The starting design is a 65-residue helical minibinder that rests its first and third helices against an HPt domain-containing protein from Nitrospinota.

Target sequence, possibly one domain of the protein: MTSLPPTYDEAVALANCDGDDELFREIVEIYLEDSPTIVKNLKQAVMDSDAANIEKFAHALKGASGNICAEPVCDLAQMIERMGRKNELSEVRDVYRKLVKEFIRLKDSLDIMMMRASDLDDQVQ

Starting binder: MTLRQYVFRKLREFRYQLAAASGGEREAVLEALAQFIEELKKVTNRDNDGLVTLAQAVLRTWRRR

The predicted pose of the binder on its target:
């Protein structure tokens, strides 16, 4: 048994920001604010077997997760997006459940990173 | 340089400009970001429109401050 892959690639995400910790934290804060609503709307679309909205909300989550280099969530969102685009929904509930597990794991990792950043800012100031 | 790298660099530059701005300068920086977003829409497609969504969310967040 191997360990789980990281929920996001912090080194690459920070490199995309040219090492600007403040910008990176702002982008993560936006993700934490916006992504739960996207996941909620995706859940409703999956429950309704609404292929168009499945594609729409999975696409939004893929884009948002990609911006912070959160590949596990990004990859699962892409799978769900393709299922909605093709209107081939037989496996969508199973993949959605995996997505939710990865999303919770990602959220926990991001919450921890944001708490450490806040502690460092308090110490410096 | 990828489009993602370019967008993030521009967002960093706007963040620095906003931090240095006072009075009417702040609104000028936010308007410049809005104009950048409109130009970004012209060069993005479905595969990378998450960059537009990000920049729009950044603008929305900064306007609330």
């Amino acid at each position: 048994m191997t360990s789980l892959p990281p929920t996001y690639d912090e080194a690459v995400a920070l490199a995309n920001c040219d090492g600007d910790d403040e910008l990176f934290r702002e982008i993560v804060e936006i993700y934490l604010e916006d992504s739960p609503t996207i996941v909620k709307n995706l859940k409703q679309a999956v429950m309704d077997s609404d292929a168009a909205n499945i594609e729409k909300f999975a696409h939004a989550l893929k884009g948002a997760s990609g911006n912070i280099c959160a590949e596990p969530v990004c990859d699962l969102a892409q799978m769900i997006e393709r299922m909605g685009r093709k209107n081939e929904l037989s496996e969508v509930r199973d993949v959605y459940r995996k997505l939710v597990k990865e999303f919770i794991r990602l959220k926990d990792s991001l919450d921890i990173m944001m708490m450490r950043a806040s502690d460092l800012d308090d110490q410096v100031q | 340089m990828t489009l993602r790298q370019y967008v993030f660099r521009k967002l960093r530059e706007f963040r620095y400009q906003l931090a240095a701005a006072s009075g009417g300068e702040r609104e000028a920086v936010l308007e410049a970001l809005a104009q950048f977003i409109e130009e970004l829409k012209k060069v993005t497609n479905r595969d990378n429109d998450g960059l537009v969504t990000l920049a729009q969310a950044v603008l929305r967040t900064w306007r609330r401050r």

Binder helix 1 lies over a nonpolar patch around target L23 and I27, bordered by the acidic D18 and D20. Helix 3 runs past target N67 and I30 toward the acidic E26, E33 and D34, while the loop before it reaches target H59. All structures and outcomes here are computed predictions, and none has been tested in an experiment.

Each design changes the template, meaning the best binder so far, and is compared with it. Changes always refer to binder residues.

## Design 1

What does R9E/R46F/D49E do to the starting binder?

Result: Predicted binding is greatly reduced. In the loop, F46 still lies against target H59 but cannot keep arginine's salt bridges to target E55 and E81. E49 retains a hydrogen bond to target H59, and position 9 had little contact to lose. The missing bridges may contribute, though no change is isolated.

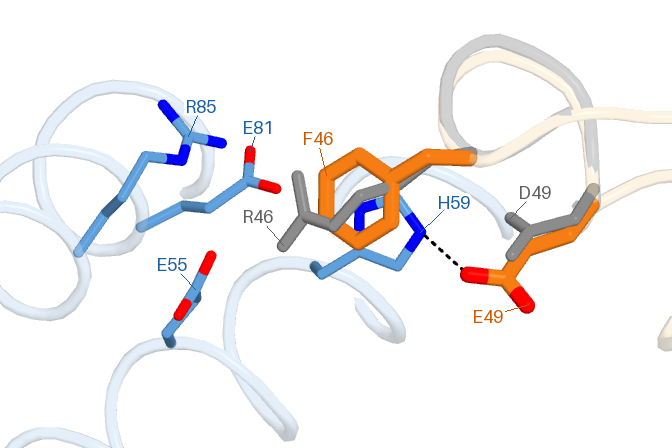
R46F and D49E near target E55, H59, E81 and R85, with old side chains gray, new ones orange and target residues blue. Each close-up shows one of several predicted models, with close polar atoms joined by dashes; the text counts only contacts that most of the models share.

## Design 2

How does R9Y/R46K/L54A fare?

Result: It is predicted to bind far more weakly, with no reliable placement on the target. Alanine probably gives up the packing of helix 3's L54 against target I27 and N67, and lysine may not reproduce the salt bridges of R46, but the new contacts are unknown.

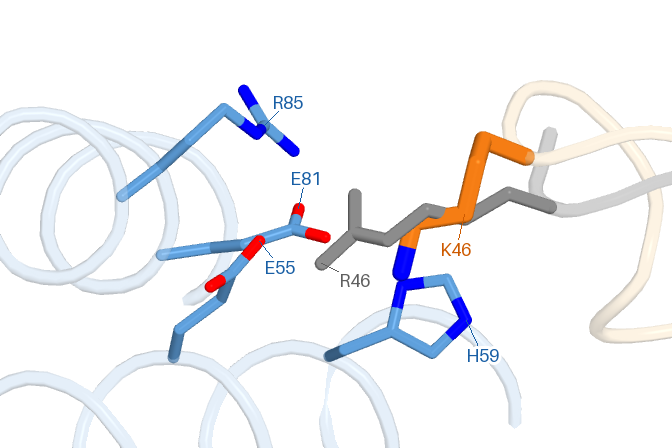
R46K with target E55, H59, E81 and R85.

## Design 3

What follows from F8Y/R9N/R60H?

Result: The design is predicted to bind worse. On helix 1, Y8 keeps most of phenylalanine's packing and hydrogen-bonds to the backbone of target N67, but nearby binder L11 loses its contact with target L23. N9 remains peripheral. On helix 3, H60 drops the salt bridge to target D34, so either helix could account for the decline.

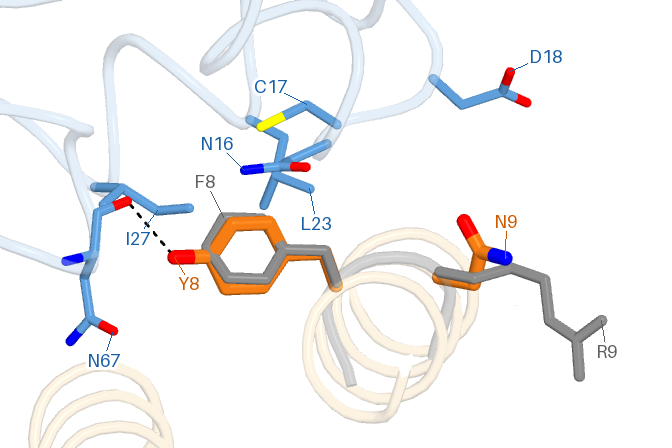
F8Y and R9N with target N16, C17, D18, L23, I27 and N67.

## Design 4

How does Y16N/A21H/D49R compare with the template?

Result: The modelled interface deteriorates sharply. Positions 16 and 21 have little or no target contact before or after. Early in helix 3, a long, positive arginine replaces the short aspartate and loses its hydrogen bond to target H59. Binder L11 and R15 also come off target L23, and both losses may matter.

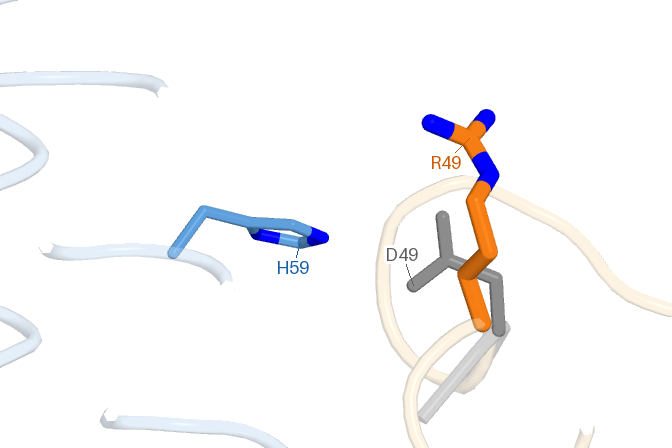
D49R beside target H59.

## Design 5

What is the effect of R15Y/R46K/A57I?

Result: Predicted binding falls steeply, and the binder's position becomes uncertain. Tyrosine lacks the charge that pairs R15, on helix 1, with target D20. That is a plausible cost, but it cannot be separated from the lysine in the loop or the added bulk where A57 met target I30.

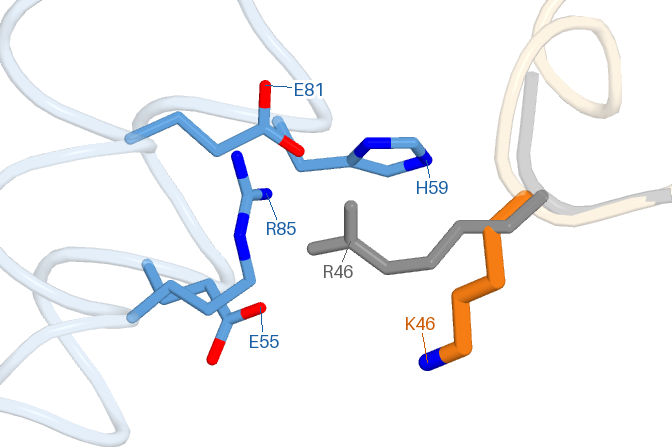
R46K beside target E55, H59, E81 and R85.

## Design 6

What happens with R4F/R15H/V58R?

Result: This binder is predicted to bind far worse, and its structure on the target is too uncertain to read. In principle, phenylalanine cannot form the side-chain hydrogen bond from R4 to target N67, mostly neutral histidine is a poor partner for target D20, and R58 puts a charge where valine met the nonpolar target I30.

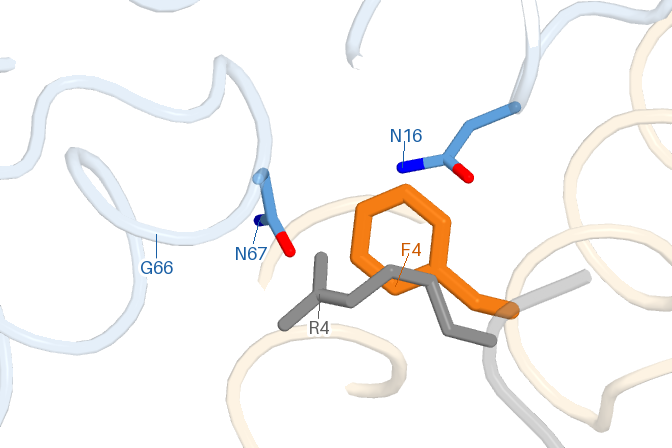
R4F with target N16, G66 and N67.

## Design 7

How does the template respond to L11M/L54F/R64E?

Result: Predicted binding is much reduced. M11 only grazes target L23, where leucine packed, and F54 keeps target I27 but loses N67. Late in helix 3, the charge reversal at 64 removes a salt bridge to target E33. New packing by binder Q5 and W62 apparently does not compensate.

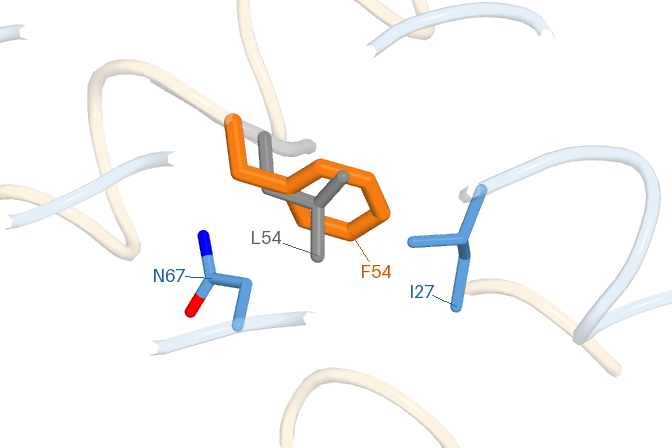
L54F with target I27 and N67.

## Design 8

What does R12K/A57R do?

Result: It is predicted to bind more tightly and becomes the template. On helix 1, K12 preserves the salt bridge to target D18 and adds a hydrogen bond to that residue's backbone. On helix 3, R57 covers target I30 as alanine did and also forms salt bridges to target E33 and D34, while binder R60 loses its bridge to D34. Both positive side chains suit their acidic surroundings, so either could supply the gain.

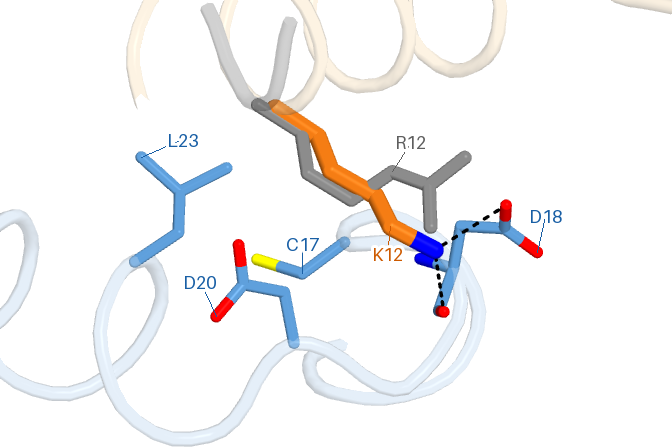
R12K with target C17, D18, D20 and L23.

## Design 9

How does L11Q/L51F perform on this template?

Result: The modelled interface deteriorates badly. Polar Q11, on helix 1, loses leucine's hydrophobic contact with target L23. F51, on helix 3, only brushes target N67, like the leucine before it. Lost nonpolar packing is a possible cause, though the larger ring might also disturb the binder's own fold.

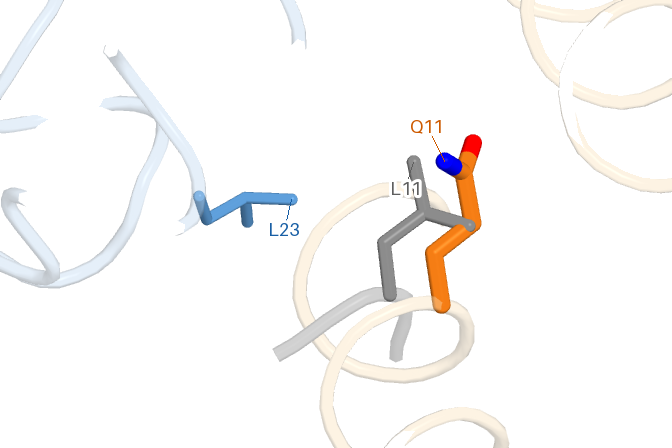
L11Q beside target L23.

## Design 10

What comes of L11F/K12D/R15Q?

Result: The design is predicted to bind much more weakly. F11 maintains contact with target L23, but D12 loses the bridge to target D18 and sets a negative charge near target D20. Q15 trades the D20 bridge for a hydrogen bond to target E26. Helix 1 probably now matches this acidic edge poorly.

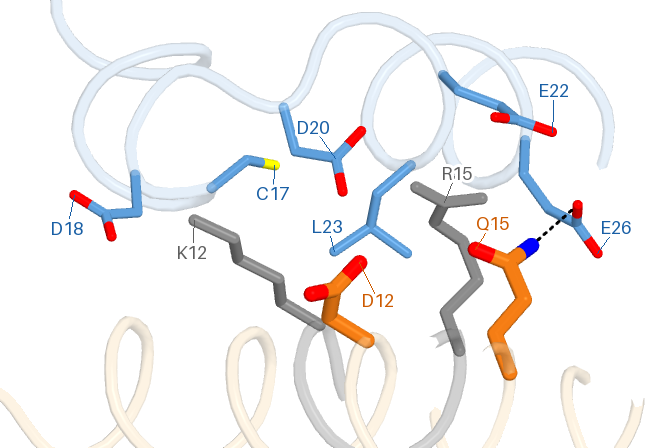
K12D and R15Q with target D18, D20, E22, L23 and E26.

## Design 11

Where does F8W/R65V leave predicted binding?

Result: It is greatly reduced. The larger W8 reaches target L23 and F24 but leaves N67, and binder L11 loses its own contact with L23. At the binder's C-terminus, V65 gives up the salt bridge to target E26. Either the rearranged packing or the lost charge could be responsible.

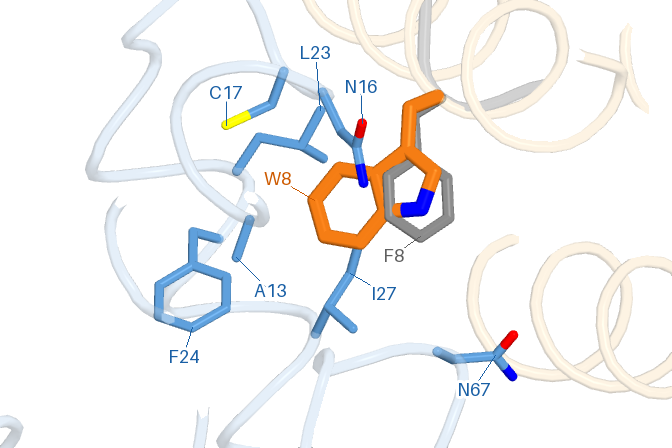
F8W with target N16, C17, L23, F24, I27 and N67.

## Design 12

How does F8L/R46I/R65Y fare?

Result: It is predicted to bind far worse. The smaller L8 keeps target N16 and C17 but no longer reaches I27 or N67. I46 and Y65 lose the salt bridges to target E55, E81 and E26, and binder R4 loses its hydrogen bonds. The cost is probably spread across several sites.

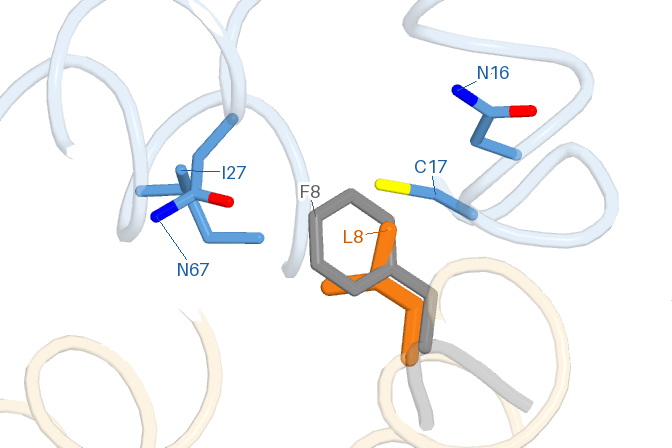
F8L with target N16, C17, I27 and N67.

## Design 13

What is the effect of R4H/R46N?

Result: Predicted binding drops sharply. Early in helix 1, H4 still hydrogen-bonds to target N67 but loses the template's bond to the backbone of target G66. N46 forfeits the bridges to target E55 and E81 and scarcely meets H59, which also loses its bond to binder D49. The shorter side chains may lack the necessary reach.

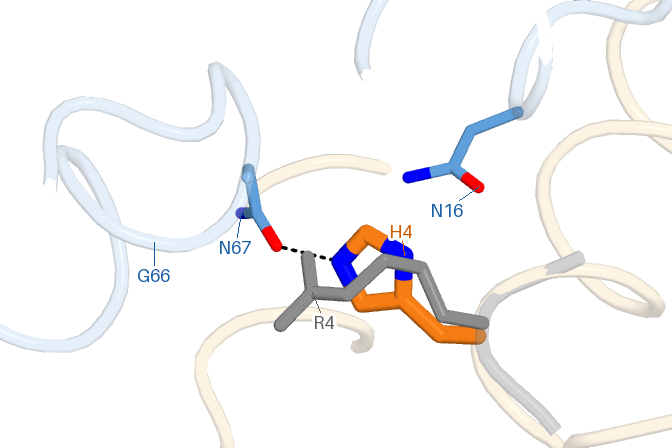
R4H with target N16, G66 and N67.

## Design 14

What happens with F8Q/R15N/T61L?

Result: The modelled interface deteriorates greatly. Q8 sits much where phenylalanine did, but brings a polar amide against target C17 and I27. N15 loses arginine's contacts with target D20, E22 and L23, and binder R4 releases target N67. These costs seem to outweigh the new contact of helix 3's L61 with target E26.

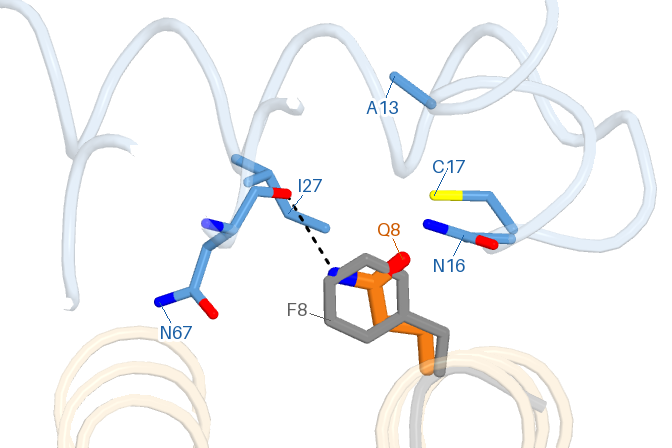
F8Q with target A13, N16, C17, I27 and N67.

## Design 15

How does K12D/R15F/D49E compare with the template?

Result: It is predicted to bind far more weakly, and no dependable bound arrangement emerges. Helix 1 loses positive charges that faced target D18 and D20 and gains a negative one, so repulsion is a reasonable inference. The effect of lengthening D49, which bonded to target H59, is unknown.

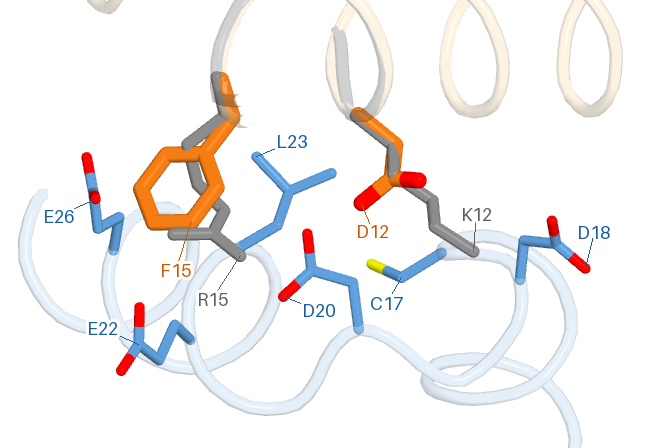
R15F and K12D, overlaid on the earlier design's pose, with target D18, D20, E22, L23 and E26.

## Design 16

What follows from R9T/R46Y?

Result: Predicted binding is essentially unchanged, and the template stays. T9 loses only a glancing contact with target D18. Y46 remains against target H59 and hydrogen-bonds to target E55, H59 and E81. Its hydroxyl, which phenylalanine lacks, may let these bonds stand in for arginine's salt bridges.

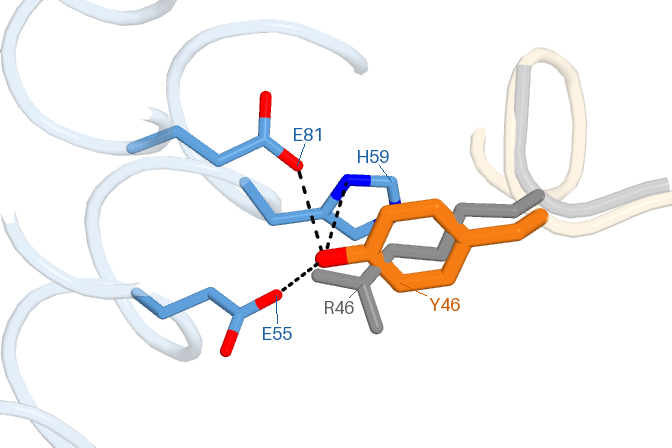
R46Y with target E55, H59 and E81.

## Design 17

What does R15E/R64K/R65G do?

Result: The binder is predicted to bind much worse. E15 loses the bridge to target D20 and sits near the similarly charged target E26, while G65 removes a bridge to that same glutamate. Position 64 has little contact in this template, so the other changes are likelier causes.

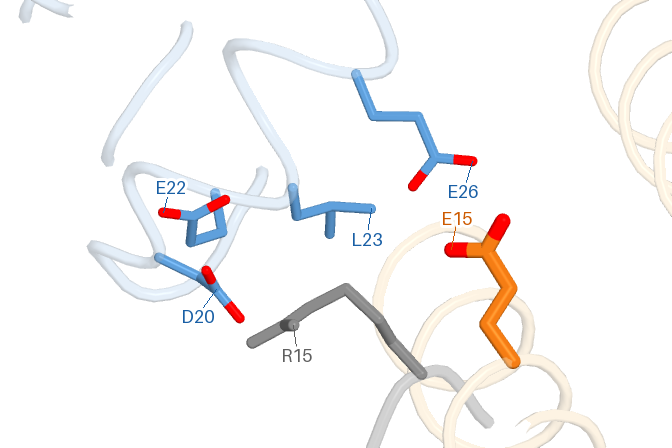
R15E with target D20, E22, L23 and E26.

## Design 18

How does V43K/R57G/V58F perform?

Result: Predicted binding is improved, and these changes are kept. K43, on helix 2, makes no lasting target contact. G57 surrenders arginine's bridges to target E33 and D34, but binder R60 takes them over. F58 only skims target L23, E26 and I30, whereas valine packed against I30. Binder R15 gains contact with target E26, while binder F8 and L11 lose some packing. The contacts do not clearly explain the gain.

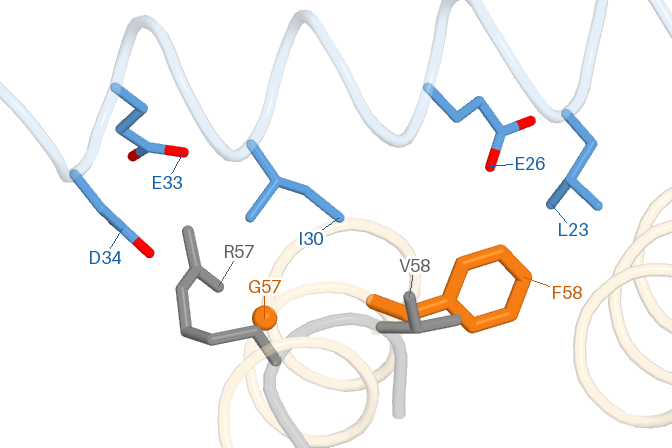
R57G and V58F with target L23, E26, I30, E33 and D34.

## What the target wants

The best binder overall is design 18, which carries R12K/V43K/R57G/V58F relative to the start. It is predicted to bind better than the starting design, and its interface is modelled with confidence.

Final binder: MTLRQYVFRKLKEFRYQLAAASGGEREAVLEALAQFIEELKKKTNRDNDGLVTLAQGFLRTWRRR

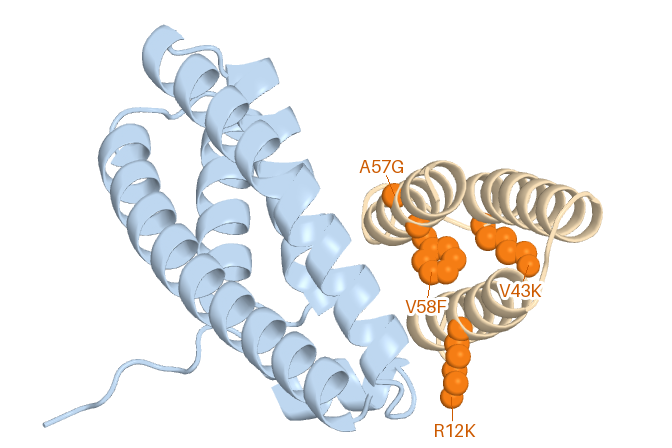
The whole final complex, with the target pale blue, the binder pale orange and side chains that differ from the start as orange spheres.

The predictions favor a nonpolar center, with binder F8 against target N16, C17 and I27, and binder L54 against target I27 and N67. Beside it, binder R4 and the G50 backbone hydrogen-bond to target N67, and binder D49 to target H59.

Around this center, they favor positive side chains facing the target's acids: K12 and R15 by target D20, R60 and R64 by the target's E33 and D34 patch, and R65 by target E26, which also accepts a hydrogen bond from binder W62. Position 46 appears to suit a long hydrogen-bond donor that reaches target E55 and E81, either arginine or tyrosine. Arginine at 57 seems dispensable when R60 covers the same acids.

The predictions disfavor acidic residues at binder positions 12 and 15, and every design replacing R4, F8, L11, R15, D49, L54 or R65 is predicted to bind worse. Because those changes always come with others, each position's importance remains an inference.